# Designing an antibody Fv against Rickettsia felis ribonuclease 3

A loop histidine, met by both antibody chains, marks this site on the RNase III domain of ribonuclease 3 from Rickettsia felis. Every structure and every change in binding described here is computed, not measured.

Target sequence: FEKLEKLLGYSFKNKELLIEALSHPSLRQHHEYKDDKDYERLEFLGDAVLNLVVTEILFKNFANYNEGNLAKIRSYLVCKETICVVGTKLTLKDYIIMTHGEEVAGGRDNPNNIENATEALIAAIYLDSN

Starting Fv: VH: QVQLQESGPGLVKPSETLSLTCTVSGFSVSRYDNHWVRQAPGKGLEWLGVILSNGRTYYNTPFTSRLTISVDTSKNQFSLKLSSVTAADTAVYYCAREAIRMLDHWGQGTLVTVSS VL: EIVLTQSPDFQSVTPKEKVTITCRASQSVTPILHWYQQKPDQSPKLLIKHAAIRASGIPSRFSGSGSGTDFTLTINSLEAEDAATYYCQQNRKLPLTFGQGTKLEIK

In silico complex, binder last:
Amino acid sequence: FEKLEKLLGYSFKNKELLIEALSHPSLRQHHEYKDDKDYERLEFLGDAVLNLVVTEILFKNFANYNEGNLAKIRSYLVCKETICVVGTKLTLKDYIIMTHGEEVAGGRDNPNNIENATEALIAAIYLDSN
Amino acid sequence: QVQLQESGPGLVKPSETLSLTCTVSGFSVSRYDNHWVRQAPGKGLEWLGVILSNGRTYYNTPFTSRLTISVDTSKNQFSLKLSSVTAADTAVYYCAREAIRMLDHWGQGTLVTVSS
Amino acid sequence: EIVLTQSPDFQSVTPKEKVTITCRASQSVTPILHWYQQKPDQSPKLLIKHAAIRASGIPSRFSGSGSGTDFTLTINSLEAEDAATYYCQQNRKLPLTFGQGTKLEIK
């Protein structure tokens, strides 16, 4: 993961958080041993973290904009397409861990999986950095 | 506890079919991808094939014409059949479970000798 | 098919010394490169997962590093019980492949 951490500008103290953020829900079939966490819970948290951070940046840098305009800009910055572009620039599709079945079905190229892993990664950085 | 145990004949005659069964406990055989790996005496590990949780199989290229991997969910077992064996097929055979793209649990292995 | 080449094939090592084993892949296997330890007459045991993370119960003297095509297993202070054969393994792409193995012996 050294190349990915360099692209992020962040080095994980807890590498298990990084693995969890990159673990596709297809792996959930292995939950019998609690070793097989997937990114869905981190994605849930990451959505909130992303919205908060983007809102704060817009509030501070666009003091002349009303709430309606700020909300429109935020919606654009946190939309699925934008998040997927960020995940693609990070080459996340190559790092997502999924079952063989999901891989054969084309999951590695699915933009939804790239977007979800990107949000989960945001949450993982948030938790690891405090 | 997760356990895998290989069973089957330790001696097989040339040209016959090698047949092994892996009995698993502590997990459902149908929920994981399950592998067969072998190791000839004094040699390295050789991957034979996998049966996925969805029932699809993938075999290593040298074995595609001779190898069959199957599952019996009612007995919590998966099996290997290798046809037309020769002395080159003498090895320790391992079954292994895959979780998160890694072979996290292995059977203890069973030696199969191909000899007249 | 992804070929994994380990170096060295064999090493005789004095206890307490640092040991380094390398694994080179014919194409990128990130993030799915693992290390296994196999003691004589035993089945392989998962040692390092995803290049750098110790499996449960593995002593801290074992570490892994690398990405892409070049990977390293390090034993920081060799113990007598570490005499074994070590294999790298990729599952990035089927067929699943192993390195040829590195046998460590204690002087």
């Amino acid at each position: 993961f050294e190349k990915l951490e360099k692209l992020l500008g962040y080095s994980f103290k807890n590498k298990e958080l990084l693995i969890e953020a990159l673990s596709h829900p297809s792996l959930r079939q292995h939950h019998e041993y609690k070793d097989d966490k997937d990114y869905e819970r981190l994605e849930f948290l990451g959505d909130a973290v992303l919205n908060l951070v983007v809102t704060e940046i817009l509030f501070k840098n666009f003091a002349n904009y009303n709430e309606g305009n700020l909300a429109k800009i935020r919606s654009y910055l946190v939309c699925k397409e934008t998040i997927c572009v960020v995940g693609t620039k990070l080459t996340l599709k190559d790092y997502i861990i999924m079952t063989h079945g999901e891989e054969v079905a084309g999951g590695r190229d699915n933009p939804n999986n790239i977007e979800n892993a990107t949000e989960a990664l945001i949450a993982a950085i948030y938790l690891d950095s405090n | 506890q997760v356990q895998l145990q290989e069973s089957g004949p330790g001696l097989v005659k040339p040209s016959e079919t090698l047949s092994l069964t892996c009995t698993v406990s502590g997990f459902s055989v149908s929920r994981y991808d399950n592998h067969w790996v072998r190791q000839a005496p004094g040699k390295g590990l050789e991957w034979l094939g996998v049966i996925l949780s969805n029932g699809r199989t993938y075999y290593n290229t040298p074995f595609t014409s001779r190898l069959t991997i199957s599952v019996d969910t009612s007995k919590n077992q998966f099996s290997l059949k290798l046809s037309s064996v020769t002395a080159a097929d003498t090895a320790v055979y391992y079954c292994a479970r895959e979780a998160i793209r890694m072979l996290d649990h292995w059977g203890q292995g069973t030696l199969v000798t191909v000899s007249s | 098919e992804i070929v994994l080449t380990q170096s060295p094939d064999f090493q005789s090592v004095t206890p307490k010394e640092k040991v380094t084993i390398t694994c080179r892949a014919s194409q990128s296997v990130t993030p799915i490169l693992h290390w296994y330890q196999q003691k004589p007459d035993q089945s392989p045991k998962l040692l390092i997962k995803h290049a750098a993370i110790r499996a449960s119960g593995i002593p801290s003297r074992f570490s892994g590093s690398g990405s892409g095509t070049d990977f390293t297993l390090t034993i920081n202070s060799l113990e007598a019980e570490d005499a074994a054969t070590y294999y790298c393994q990729q599952n990035r792409k089927l067929p699943l492949t192993f390195g040829q193995g590195t046998k460590l012996e204690i002087k």

Numbering runs sequentially along each chain, and binder residues are marked heavy or light. The histidine is target H100, initially contacted by heavy L52, E98 and R101 and light L94. Each design swaps residues in the template, the best design so far.

1. What does heavy R101L do to the predicted strength of the complex? It weakens it greatly. This CDR-H3 arginine lies against target H100, hydrogen-bonds to the target M98 backbone and forms a salt bridge with target E103. A leucine side chain can make neither polar link, which may be why the Fv can no longer be placed reliably. The starting Fv remains the template.

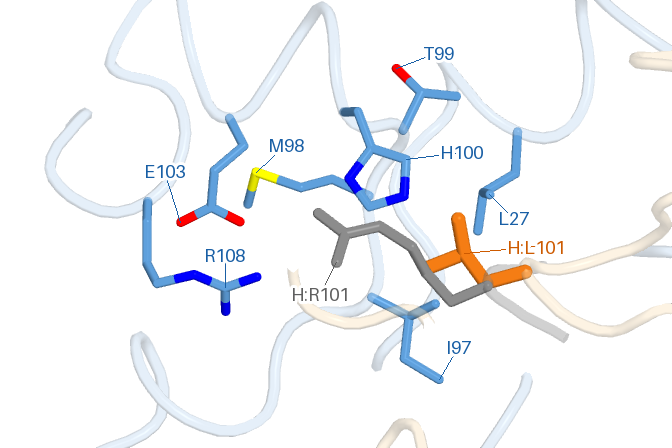
Heavy R101L, with the old side chain gray, the new one orange, and target residues including M98, H100 and E103 blue. In every panel, a dashed line is a polar contact in that particular model; the text goes by what most predictions agree on, which may be fewer bonds.

2. If I introduce heavy D33E, A99R and I100W, does predicted binding go down? No, it goes up slightly, and this becomes the template. In CDR-H1, the longer heavy E33 rests on target H100, which aspartate only grazed. In CDR-H3, heavy R99 pairs with target D36. Heavy W100 keeps isoleucine's contact with target D36, adds target L27 and R28, and hydrogen-bonds to target S23. Greater reach plausibly helps, but no swap can be credited alone.

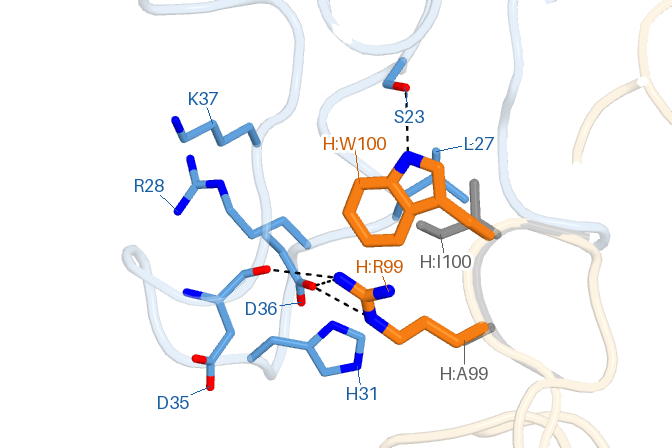
Heavy I100W and A99R with target S23, L27, R28 and D36.

3. Can you say what heavy L52A and R99S do to the modelled interaction? They loosen it. Alanine in CDR-H2 loses leucine's contact with target H100, while serine trades the salt bridge to target D36 for a hydrogen bond to the target H30 backbone. Either loss could be responsible, and neither swap is kept.

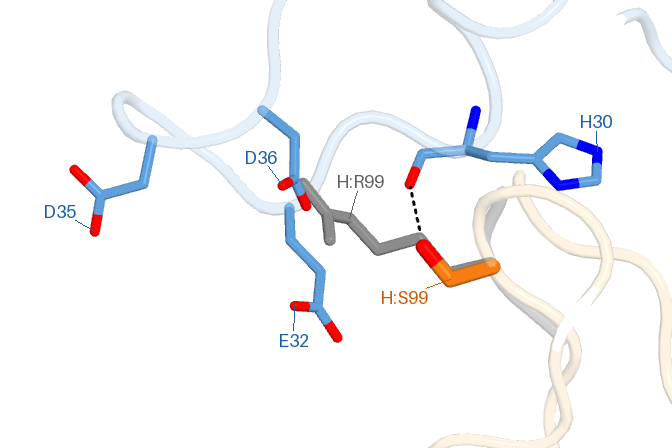
Heavy R99S near target H30 and D36.

4. Is the Fv a worse binder than the template after heavy E98L? Yes, it is predicted to bind worse. The CDR-H3 glutamate hydrogen-bonds to target H100, whereas leucine hardly reaches it. Heavy E33 gains hydrogen bonds to that target loop, but they apparently cannot make up for the missing polar partner.

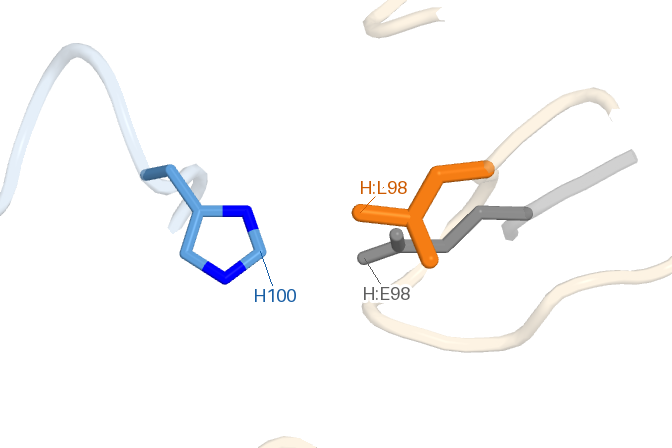
Heavy E98L beside target H100.

5. Is the light N91D variant going to bind the target worse? No, slightly better in the prediction, so the swap joins the template. Asparagine in CDR-L3 only brushes target H100, while aspartate hydrogen-bonds to it. A carboxylate of nearly the same size is probably a better acceptor for the histidine's ring NH.

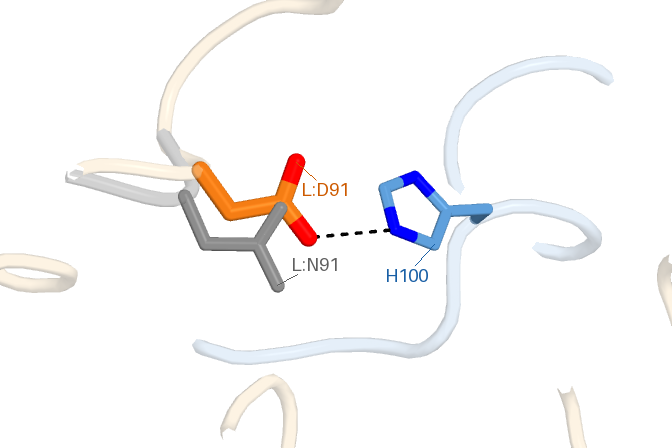
Light N91D beside target H100.

6. What do heavy R99T and light P31F do to the computed strength of the complex? They strengthen it, and both are carried forward. In CDR-L1, proline touches target F1, Y95 and I97; phenylalanine leaves the first but adds target I19 and L22. Threonine gives up the salt bridge to target D36 and finds no lasting partner. Fuller coverage of the hydrophobic patch is the likely gain, though the swaps are not tested apart and heavy E33 also gains bonds to the target backbone.

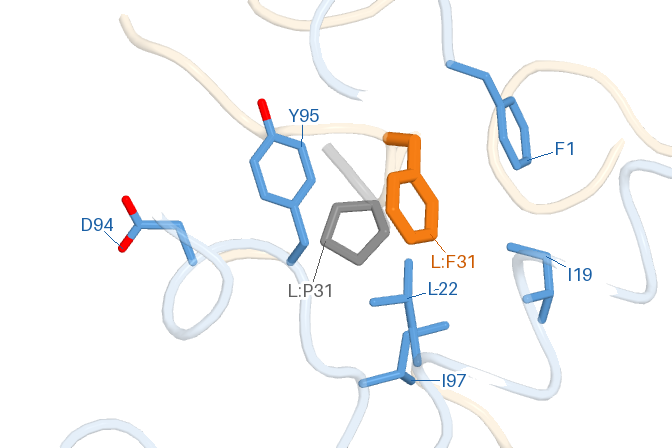
Light P31F among target F1, I19, L22, Y95 and I97.

7. So if I introduce heavy E33D, heavy W100I and light D91N, does predicted binding go down? Yes, it drops slightly. All three restore starting residues. Heavy D33 leaves the target H100 loop for target H30, isoleucine loses target S23 and L27, and light N91 no longer hydrogen-bonds to target H100. Any of these could contribute, and the template stands.

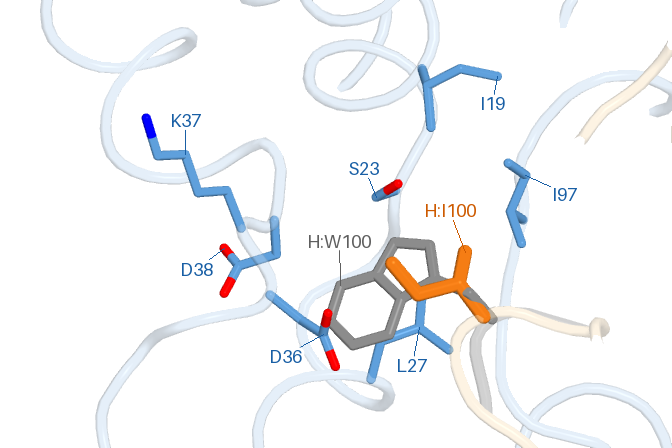
Heavy W100I with target S23, L27, D36 and I97.

8. What do heavy E33D, W100Q and M102A do to the interaction with the target? They are predicted to loosen it. Aspartate falls short of the backbone at target H100 and G101, and glutamine keeps only target L27 among tryptophan's partners. Heavy position 102 has no stable target contact either way. The lost ring is a plausible cause, though alanine might also alter the shape of CDR-H3.

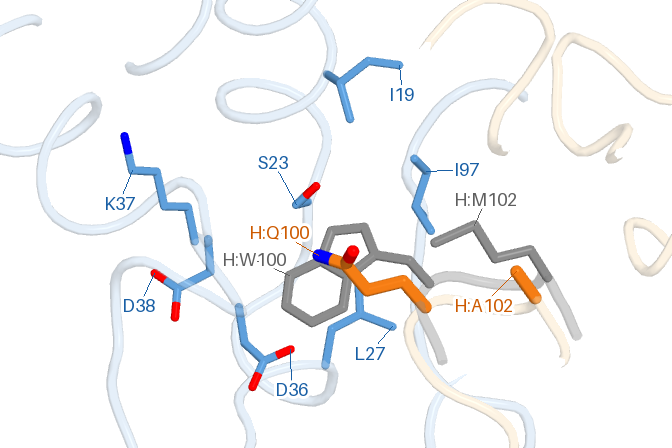
Heavy W100Q and M102A, shown with target S23, L27, D36 and I97.

9. Is the Fv a worse binder after light H50W and I53R? Yes, it is predicted to bind far worse. Locally, these CDR-L2 swaps look attractive: tryptophan adds target I97 to histidine's contact with target I19, and arginine forms salt bridges with target E16 and D36 where isoleucine lay against target K15 and E16. However, heavy E33 loses its bonds to the target backbone. The bulkier pair may shift how the Fv sits, but the contacts do not fully explain so large a drop.

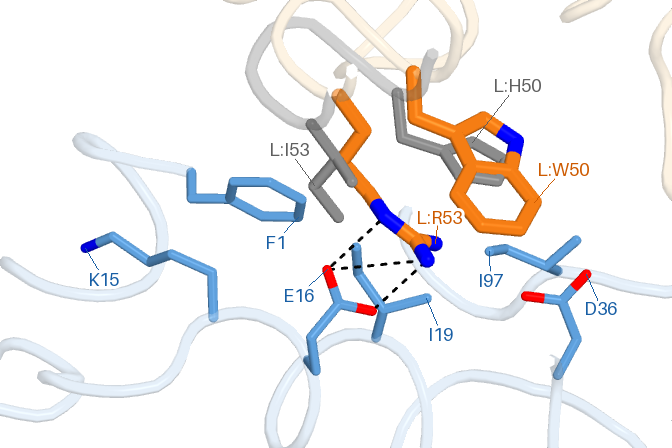
Light H50W and I53R with target K15, E16, I19, D36 and I97.

10. Is the variant with heavy E33D, heavy M102V and light D91N going to bind worse? No, about equally in the prediction, and the template stays. Heavy D33 again loses glutamate's hold on the target H100 loop, and heavy position 102 still has no steady partner. This time light N91 keeps the hydrogen bond to target H100. The heavy E33 contacts therefore seem dispensable, at least in this combination.

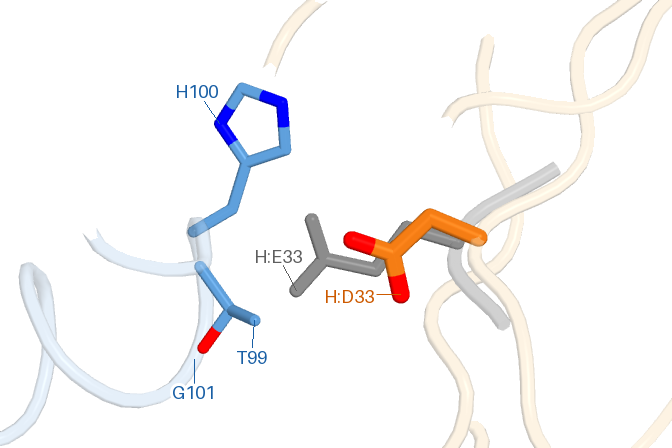
Heavy E33D beside target T99, H100 and G101.

11. What do heavy G26A and light D91Q do to the modelled strength of the complex? They weaken it. The CDR-H1 swap removes only a glancing contact with target E32, though replacing glycine can strain a loop. Glutamine loses the hydrogen bond to target H100, and neighbouring light R92 lets go of target D94. The longer amide may fit poorly, but its effect is not isolated.

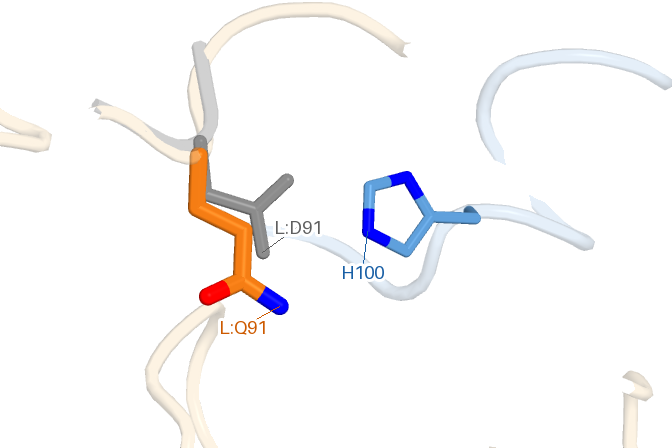
Light D91Q next to target H100.

12. If I introduce light D91H, does binding go down? Yes, it is expected to drop. Histidine, like aspartate, hydrogen-bonds to target H100, but heavy E33 loses contacts with target T99 and H100. The ring may crowd the other residues gathered there, which suggests that a compact side chain suits this position.

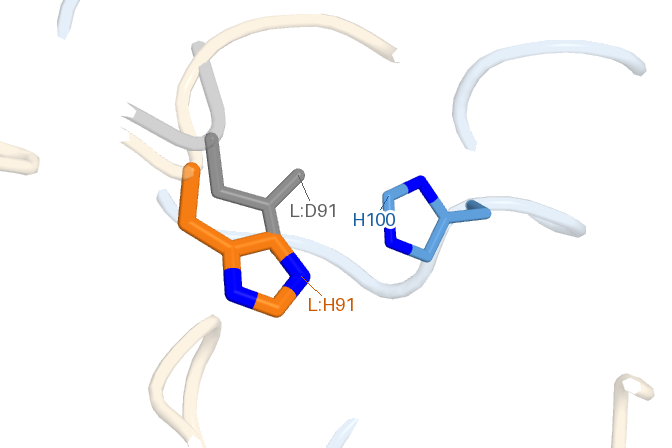
Light D91H next to target H100.

13. Can you say what heavy Y32E and light R92I do to the predicted interaction? They loosen it. In CDR-H1, glutamate keeps tyrosine's contact with target H31 and adds hydrogen bonds to target H31 and Y33. In CDR-L3, isoleucine forfeits arginine's salt bridges to target D94 and E103. Removing the positive charge between those acids is the likelier cause, though neither swap is tried alone.

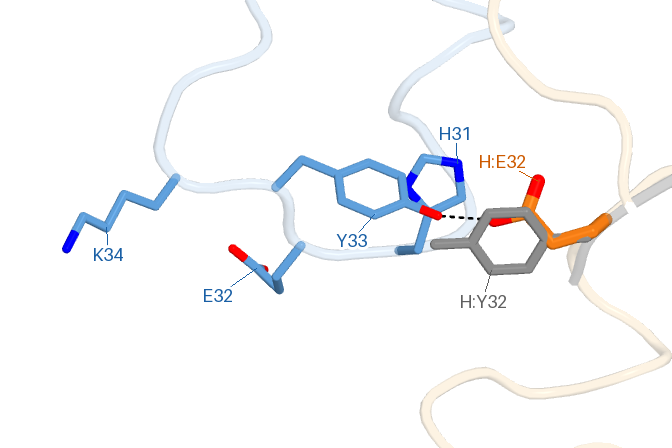
Heavy Y32E with target H31 and Y33.

14. Is the Fv a worse binder than the template after heavy E33D, W100Q and R101Y? Yes, its computed binding is far worse. Aspartate and glutamine shed much the same contacts as in design 8. Tyrosine preserves arginine's contacts with target I97, M98 and H100 and hydrogen-bonds to target R108, but cannot form the salt bridge with target E103. Together with design 1, this suggests that the charge matters.

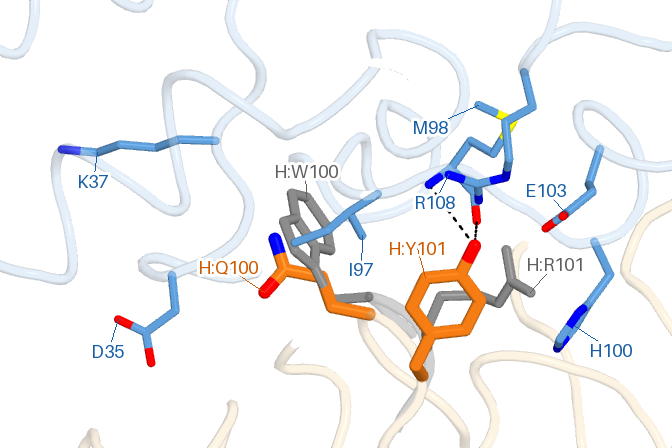
Heavy R101Y and W100Q with target I97, M98, H100, E103 and R108.

15. Is the variant with heavy R56N and W100E going to bind worse? Yes, worse according to the prediction. The CDR-H2 arginine only skims target V104, so asparagine loses little visible contact. Glutamate gives up tryptophan's packing and brings a negative charge near target D36, which probably accounts for more of the loss.

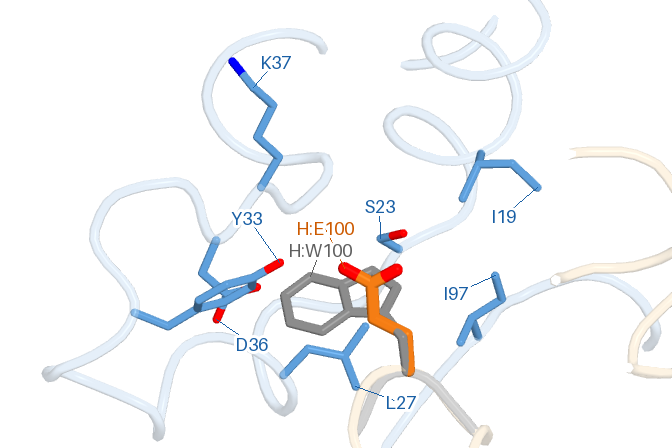
Heavy W100E with target S23, L27, D36 and I97.

16. What does heavy W100L do to the predicted strength of the complex? It weakens it. Leucine touches target L27 and Y33, and its backbone bonds to target H30, but tryptophan's contacts with target S23, D36 and I97 disappear. Being hydrophobic seems insufficient here, where the indole offers both a broad face and a hydrogen-bond donor.

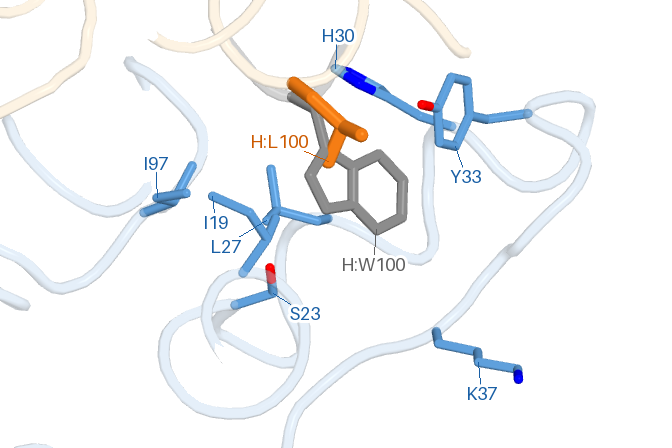
Heavy W100L among target S23, L27, H30, Y33 and I97.

17. So if I introduce heavy E33W with light T30S and R92K, does predicted binding go down? Yes, it drops sharply. In the template, these positions meet the target's H100 loop, its D94 and Y95, and its D94, E103 and R108, respectively. The variant yields no trustworthy bound arrangement, so its contacts cannot be read. Tryptophan may be too bulky beside target H100, but that is conjecture.

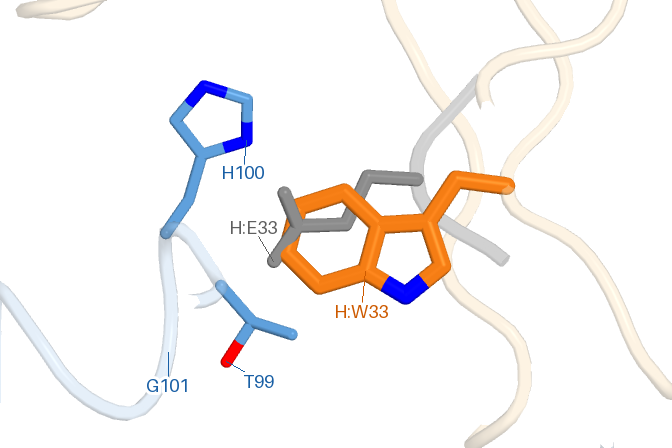
Heavy E33W, shown with target T99, H100 and G101.

18. What does heavy W100E alone do to the modelled interaction? It loosens it. Glutamate makes only faint contact with target L27, K37 and I97, and tryptophan's hydrogen bond to target S23 is gone. No close approach to target D36 appears this time, so lost packing and hydrogen bonding fit both glutamate designs better than repulsion does.

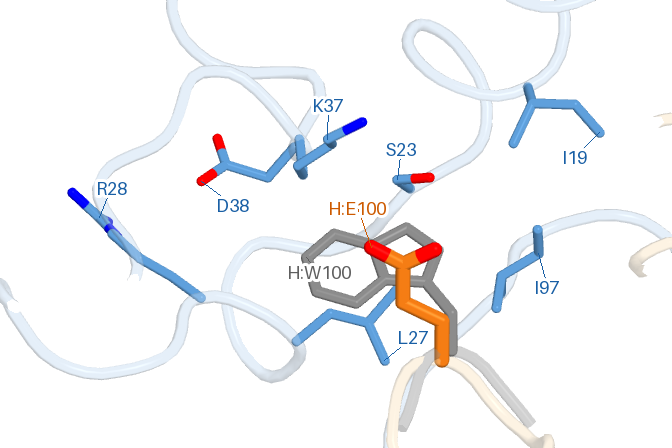
Heavy W100E with target S23, L27, K37 and I97.

19. Is the Fv a worse binder than the template after light T30S? Yes, it is predicted to bind slightly worse. Threonine in CDR-L1 rests against target D94 and Y95. Serine stays on the tyrosine but exchanges its packing on target D94 for a hydrogen bond to that residue's backbone, and heavy E33 loses its bonds to the target backbone. The missing methyl group may help seat the loop.

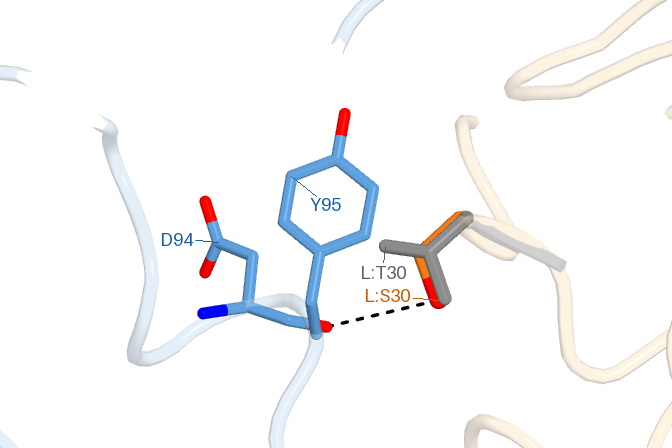
Light T30S beside target D94 and Y95.

The best overall is design 6, which is predicted to bind far better than the starting Fv, with moderate confidence in its modelled interface. Relative to the start, it carries heavy D33E, A99T and I100W and light P31F and N91D.

Final Fv: VH: QVQLQESGPGLVKPSETLSLTCTVSGFSVSRYENHWVRQAPGKGLEWLGVILSNGRTYYNTPFTSRLTISVDTSKNQFSLKLSSVTAADTAVYYCARETWRMLDHWGQGTLVTVSS VL: EIVLTQSPDFQSVTPKEKVTITCRASQSVTFILHWYQQKPDQSPKLLIKHAAIRASGIPSRFSGSGSGTDFTLTINSLEAEDAATYYCQQDRKLPLTFGQGTKLEIK

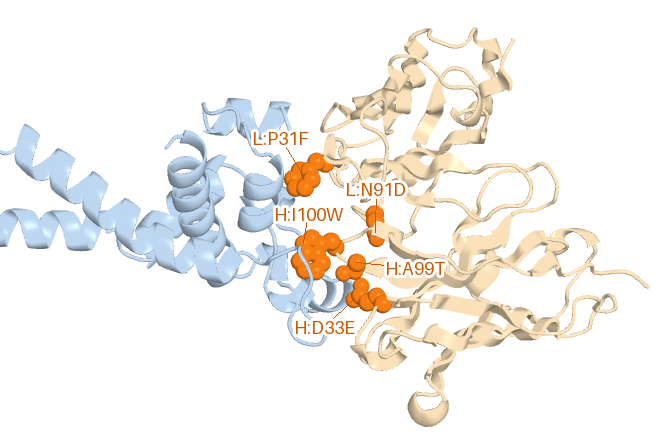
The whole final complex, with the target pale blue, the binder pale orange and the side chains that differ from the start as orange spheres.

The predictions favor a binder that surrounds target H100 with polar partners and close packing: glutamate at heavy 98, a compact acceptor such as aspartate at light 91, and probably leucine at heavy 52. Glutamate at heavy 33 reaches the same loop, though aspartate can be tolerated. They also favor arginine at heavy 101, and probably at light 92, facing the acidic patch of target E103 and D94.

Aromatic rings appear to carry much of the rest. Tryptophan at heavy 100 spans target S23, L27, D36 and I97, while phenylalanine at light 31 covers target I19, L22, Y95 and I97. Threonine is slightly preferred to serine at light 30, and heavy 99 need not form a salt bridge.

The predictions argue against smaller side chains at heavy 100, uncharged ones at heavy 101 and larger ones at light 91. Less certainly, they discourage added bulk at heavy 33, or at light 50 and 53 together, where new local contacts come with losses elsewhere in the interface.